Changing a minibinder one residue at a time against a YqgF domain

The surface this binder covered was mostly helical, bordered by a short strand and loops, and it mixed hydrophobic side chains with polar and charged ones. It belonged to a YqgF/RNase H-like domain-containing protein from seed plants (Spermatophyta).

Target sequence: MRFAKPIDLFQKLLESNKIAEQRLLGLDVGNRYVGLAISDPDNKIASPLSVLVRKKSNIVQMAMDIQTLVKEFSLIGLVVGYPLALQGTANPQAVQVKVFVEELHRTGQLDGLSYTYWDERFTSKSVEALLKPLDMHPVQFKTIVDKFAAVGILQGYLDHVHRNMKASEQESND

The starting 70-residue minibinder: GEKELRERIDGLVLFLKMLKRALKKGGLTPKQSEKILKHAQKVFGPRAVAAPPAQKLIREIEEEIERQSQ

Predicted structure:
């Protein structure tokens, strides 16, 4: 796998889409589960896809499962949720995400795939805070949060890169 | 300033997109979605809510709430 800055990954996607439809996969990396979201063919809308079980012993199987998705959806890159909070340079969640990506890379199963990190601003924790005052049943609340965490990461990325493209176009026209 | 307002708008828009999807897939009742929508508007504030992309999503969510309430 090869790291790319958020905008550089999207530029690569746009160039590749001149030849064939390519898509992005969003990852919400937890200690026990990795939530997956998929972009639509136009790379504008993120949707929930699935959840992979994460174990110490199964990184090769996880890489193979992702490679299956690469083939099925013509993936060019991964958008990996990453906590960018300024208060935590030694944030354990950030460390475990970087460890996960390094482990995937070391399998060699995902060569040719690009990846970037994206802010987890509206992840499970942020959604919990916004929904907490609504007195929902805890199981229903957690179900909503878990299903859409990866969507929040991927959709946030897509909204950002599309906005930056429009800003560049406006500067050119002015 | 204006950078903070843009960040509030972006956050609200992202949350509203997630809310709309949860509502459409049956993860929330119309009543729960209405409570969440009102709370989100209060948390993000009137200037963010007034932004055209937020207004569009609020309208779409309100339409979906009404559709499911019939």
């Amino acid at each position: 796998m090869r790291f790319a800055k958020p905008i550089d990954l999207f530029q690569k996607l746009l160039e590749s889409n001149k030849i064939a439809e390519q898509r992005l996969l969003g990852l919400d990396v937890g200690n026990r589960y990795v939530g997956l979201a998929i972009s639509d063919p136009d790379n504008k809308i993120a949707s929930p896809l699935s959840v992979l079980v994460r174990k110490k012993s199964n990184i090769v199987q996880m890489a193979m499962d992702i490679q299956t998705l690469v083939k099925e959806f013509s993936l060019i890159g991964l958008v990996v949720g990453y906590p960018l909070a300024l208060q935590g340079t030694a944030n354990p969640q950030a460390v475990q995400v970087k460890v996960f990506v390094e482990e995937l890379h070391r399998t060699g199963q995902l060569d040719g795939l690009s990846y970037t990190y994206w802010d987890e601003r509206f992840t499970s924790k942020s959604v919990e805070a916004l929904l907490k005052p609504l007195d929902m049943h805890p199981v229903q609340f957690k179900t909503i949060v878990d299903k859409f965490a990866a969507v929040g990461i991927l959709q946030g990325y897509l909204d950002h890169v599309h906005r930056n493209m429009k800003a560049s176009e406006q500067e050119s026209n002015d | 300033g204006e950078k903070e307002l843009r960040e509030r708008i972006d956050g609200l828009v992202l949350f509203l997109k997630m809310l709309k999807r949860a509502l459409k897939k049956g993860g929330l009742t119309p009543k729960q979605s209405e409570k969440i929508l009102k709370h989100a508007q209060k948390v993000f504030g009137p200037r963010a809510v007034a932004a055209p992309p937020a207004q569009k999503l609020i309208r779409e969510i309100e339409e979906e709430i009404e559709r499911q309430s019939q």

Each step made one substitution in the working design, meaning the best version up to that point. All structures and effects came from computation, and none was measured in an experiment.

Step 1. The predicted affinity of the H39V variant came out behind that of the starting design. Neither could be placed reliably on the target, so contacts could not explain why valine fared worse than histidine in the binder's second helix.

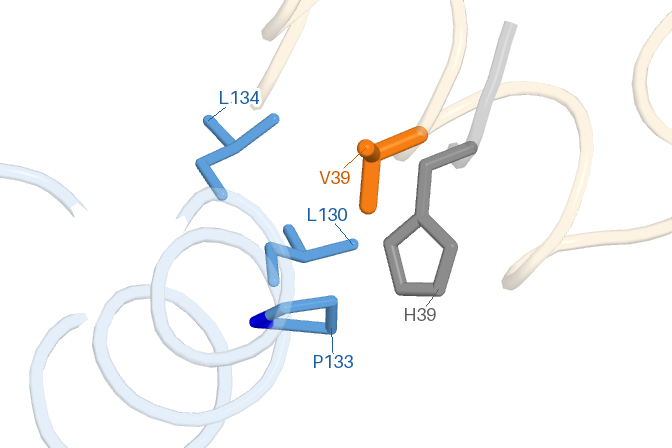
H39V beside target Leu130, Pro133 and Leu134, with the old side chain in gray, the new one in orange and target residues in blue. In every panel, a dashed line is a polar contact in that particular model; only those that persist from model to model count as bonds in the text.

Step 2. The R6I variant was modelled as an equivalent binder. Replacing a positive charge with a hydrophobic group in the first helix left the binding geometry uncertain, and the binder kept Arg6.

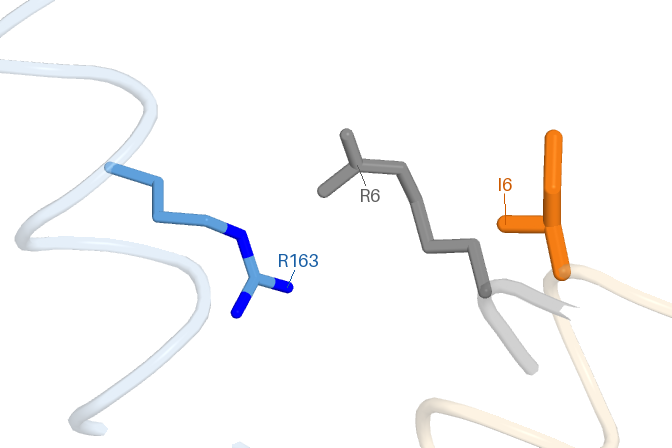
R6I, shown with target Arg163.

Step 3. With I36F introduced, computed affinity fell. An aromatic ring may have been too bulky for this spot on the second helix, though there was no dependable pose to confirm it.

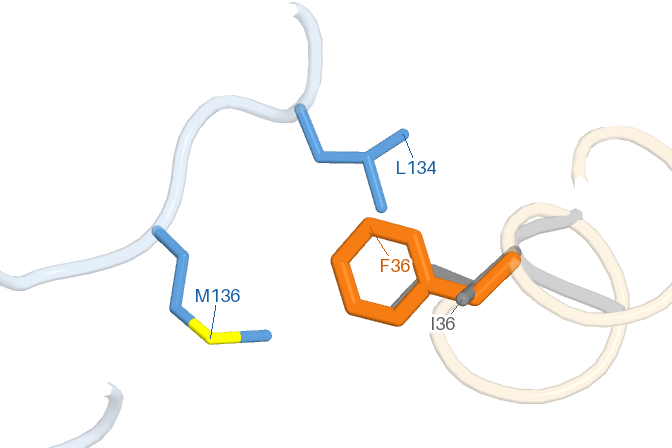
I36F near target Leu134 and Met136, with the old binder laid onto the new pose.

Step 4. Benchmarked against the working design, L14F ranked lower for predicted binding. This enlarged a hydrophobic side chain in the first helix, but with the placement still unresolved, the cause remained open.

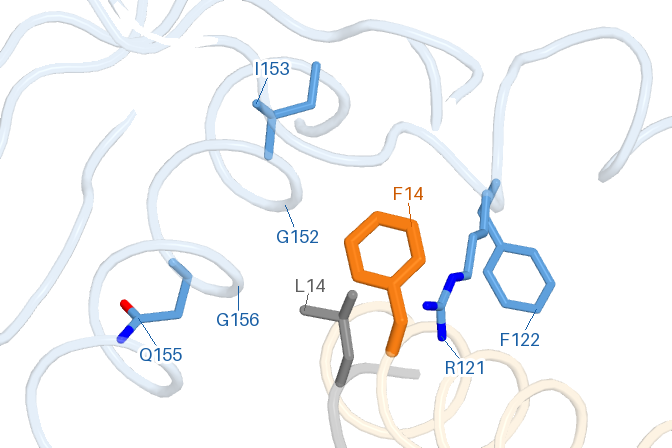
L14F among target Arg121, Phe122, Gln155 and Gly156.

Step 5. The expected affinity of the I36V variant came out ahead, and it became the working design. The binder now had a well-defined pose, with its Val36 resting against target Leu131 and Leu134. Valine is one carbon smaller than isoleucine, which probably let it sit more comfortably on these leucines.

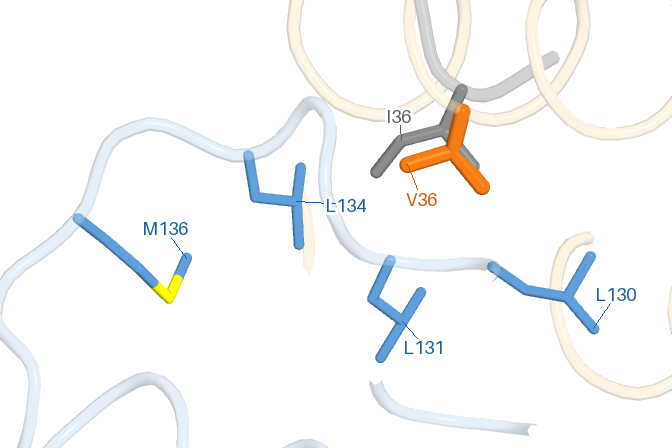
I36V with target Leu130, Leu131, Leu134 and Met136.

Step 6. The H39T variant was predicted to be a weaker binder. The binder's His39 had hydrogen-bonded to the backbone of target Ala129 and leaned on Leu130 and Pro133; with threonine, the pose became uncertain. Like valine earlier, threonine may have been too short to do both jobs.

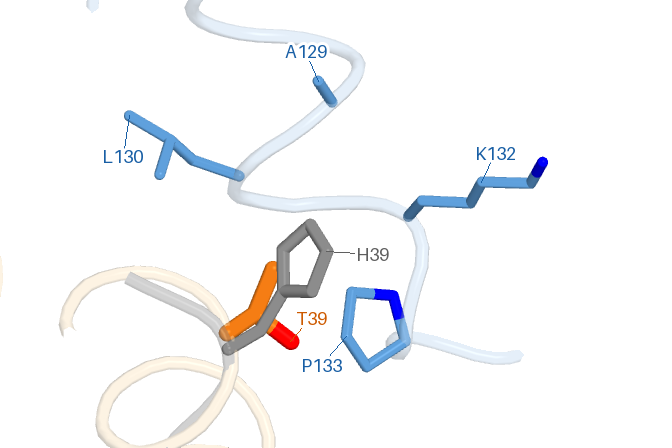
H39T beside target Ala129, Leu130, Lys132 and Pro133.

Step 7. With D10Q introduced, modelled affinity held steady. Aspartate and glutamine alike only grazed target Arg121 from the first helix, suggesting that the negative charge contributed little. The binder retained Asp10.

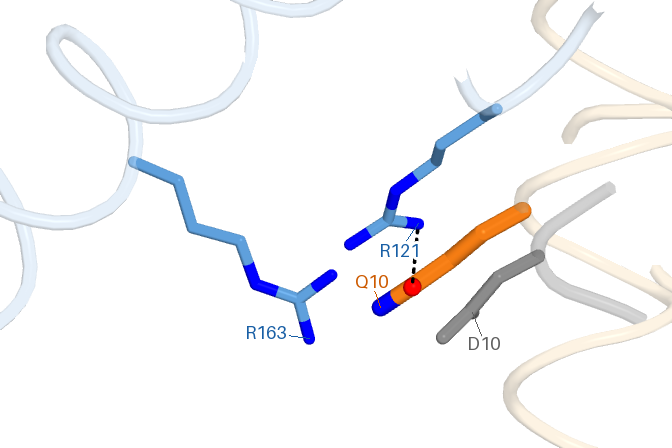
D10Q with target Arg121 and Arg163.

Step 8. Against the working design, M18Y ranked far lower for predicted binding. Met18, in the binder's first helix, had nestled against target Phe122, Phe148 and Gly152, whereas the tyrosine variant had no reliable placement. A rigid ring with a polar tip probably fitted poorly where flexible methionine could adapt.

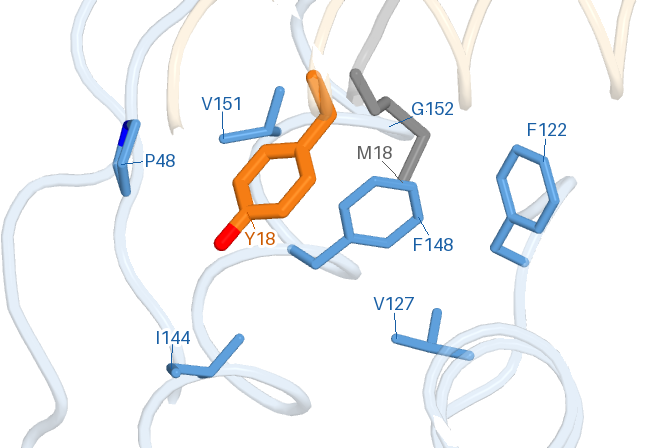
M18Y among target residues including Phe122, Phe148, Val151 and Gly152.

Step 9. In computed affinity, the R21Q variant came out ahead, and the substitution was carried forward. Arginine at this first-helix position had lain against target Ile45. Glutamine preserved that contact and added a hydrogen bond to target Ser47, a plausible source of the gain, since an amide pairs readily with a hydroxyl.

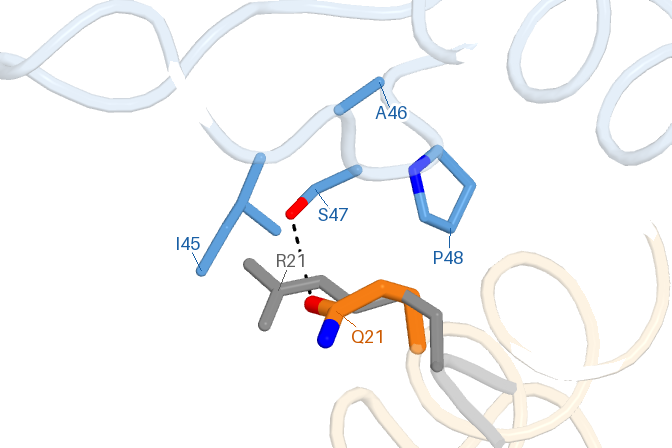
R21Q alongside target Ile45, Ala46, Ser47 and Pro48.

Step 10. The E7A variant was an equivalent binder in the predictions. Glu7, in the binder's first helix, had made a backbone hydrogen bond to target Arg121, while alanine merely brushed that residue. The bond apparently mattered little, and glutamate stayed.

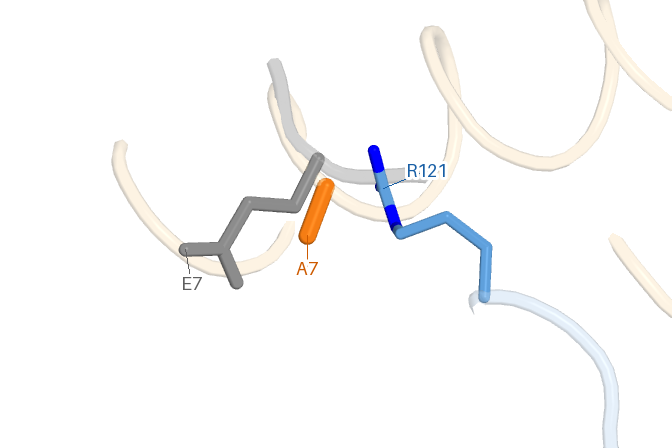
E7A next to target Arg121.

Step 11. With V36E introduced, predicted affinity fell sharply. Valine's packing against target Leu131 and Leu134 gave way to an ill-defined pose. Pressing a carboxylate against leucines would strip away its water without offering a polar partner, which likely explained the loss.

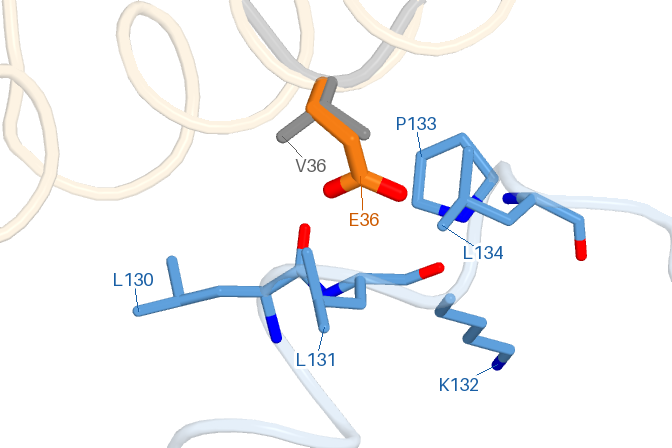
V36E near target Leu131 and Leu134, with the variant laid onto the earlier design's pose.

Step 12. Benchmarked against the working design, G27L ranked far higher for modelled binding and was adopted. Gly27, in the binder's loop, had scarcely reached target Ile144. Leucine settled against Pro48, Ile144, Lys147 and Phe148, and the binder's Lys25 gained contact with target Ser47. The new side chain seemed to cover a largely hydrophobic patch that glycine had left open.

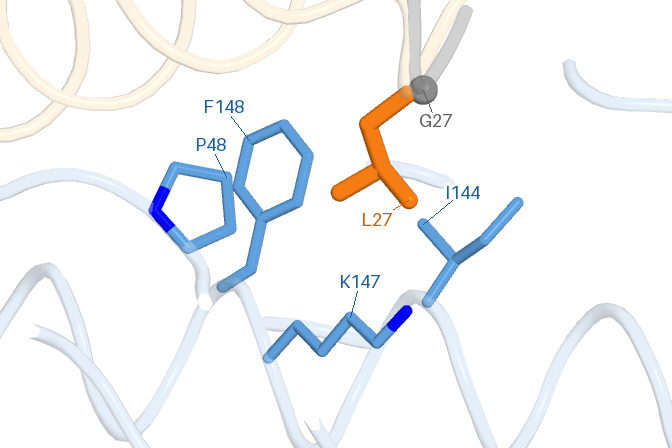
G27L with target Pro48, Ile144, Lys147 and Phe148.

Step 13. The computed affinity of the L27W variant came out far behind. Tryptophan still met target Pro48, Lys147 and Phe148 but lost Ile144. Although binder Phe15 picked up target Leu131, binder Gln21 and Lys25 lost their contacts with target Ser47, and binder Leu28 parted from target Ile144. The large ring appeared to push its neighbors out of position.

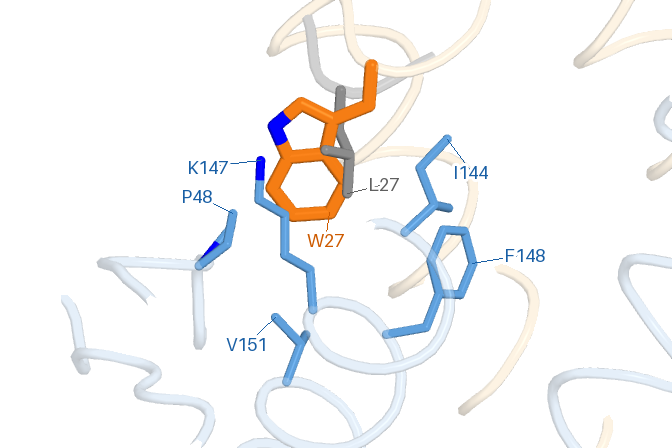
L27W among target Pro48, Ile144, Lys147, Phe148 and Val151.

Step 14. The M18F variant was predicted to be a much weaker binder. Methionine had by now been touching target Val151 as well as Phe122, Phe148 and Gly152, and phenylalanine left no trustworthy pose. Because phenylalanine lacks tyrosine's hydroxyl, the ring itself was the likely problem in both variants.

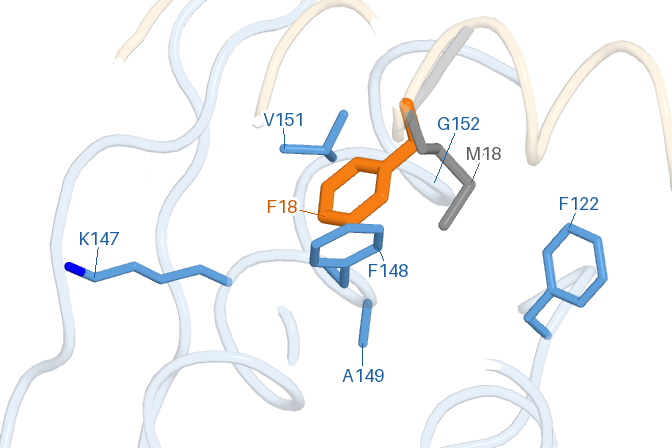
M18F near target Phe122, Phe148, Val151 and Gly152, with the variant superimposed on the earlier design's pose.

Step 15. With L27I introduced, expected affinity fell. Isoleucine held on to target Pro48 and Ile144 but no longer reached Lys147 or Phe148. It matches leucine in size but branches closer to the backbone, so shape seemed to matter as well as hydrophobicity.

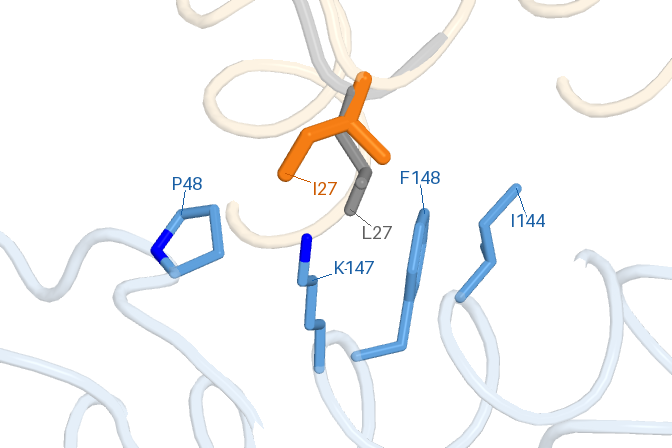
L27I beside target Pro48, Ile144, Lys147 and Phe148.

Step 16. Set against the working design, E7H ranked equally for predicted binding and was not kept. Histidine made the same backbone hydrogen bond to target Arg121 as glutamate. Together with the alanine result, this suggested little preference for a particular side chain here.

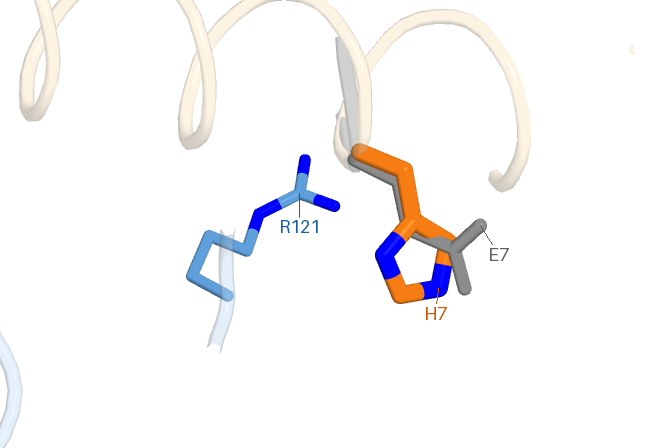
E7H, shown with target Arg121.

Step 17. The modelled affinity of the A22W variant came out far behind. Ala22, in the binder's first helix, had touched target Phe148, and tryptophan also reached Val127, Leu131 and Ile144. Elsewhere, binder Gln21 gained a hydrogen bond to the backbone of target Ala46, and target Arg163 formed a salt bridge with binder Asp10 but came close to the like charge of Arg6. Binder Leu14, Phe15 and Met18 lost target Arg121, Phe148 and Val151, respectively. The added bulk probably shifted the helix, costing more in central packing than the new contacts repaid.

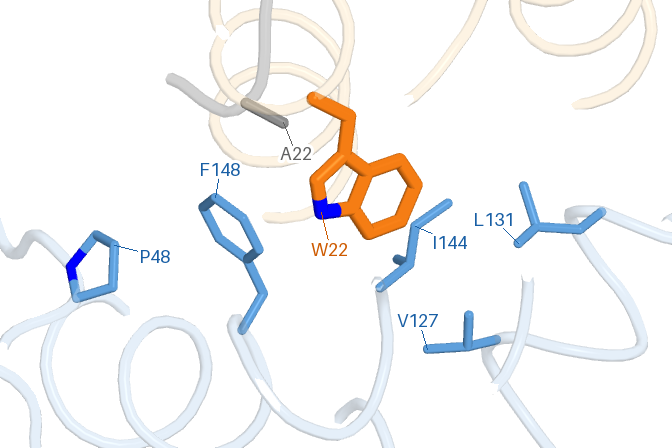
A22W among target Pro48, Val127, Leu131, Ile144 and Phe148.

The best design overall came from step 12. It carried I36V, R21Q and G27L, had a confidently modelled interface, and ranked far above the start for predicted binding.

Final sequence: GEKELRERIDGLVLFLKMLKQALKKGLLTPKQSEKVLKHAQKVFGPRAVAAPPAQKLIREIEEEIERQSQ

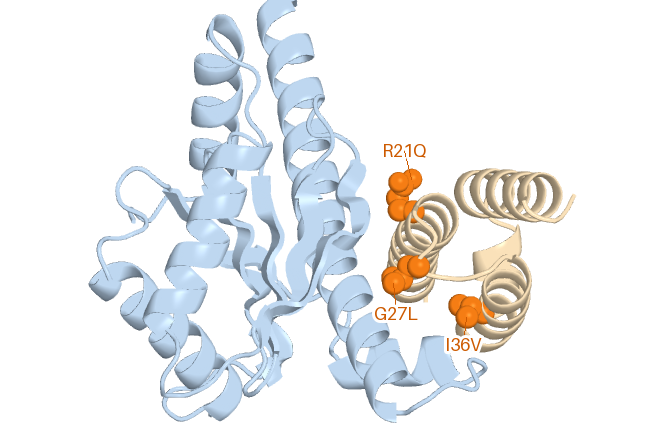
The final complex, with the target in pale blue, the binder in pale orange and the side chains changed by R21Q, G27L and I36V as orange spheres.

What did this target want? The predictions favored a closely fitted hydrophobic face over target Phe122, Leu130 and Phe148, supplied by binder Leu14, Phe15, Met18, Ala22, Leu28, Val43 and Phe44, although only positions 14, 18 and 22 of these were varied. They preferred flexible methionine at 18, small alanine at 22, leucine at 27 to span target Pro48 through to Phe148, and compact valine at 36 against target Leu131 and Leu134.

Around that core, they favored polar side chains that both packed and hydrogen-bonded: binder Gln21 with target Ser47, and binder His39 with the backbone of target Ala129. Binder Lys17 added an untested salt bridge to target Asp159, while positions 6, 7 and 10 tolerated the substitutions tried. The things to avoid, by these predictions, were larger aromatic rings at binder positions 14, 18, 22, 27 and 36, a negative charge at 36, and side chains that branch near the backbone at 27 and 39.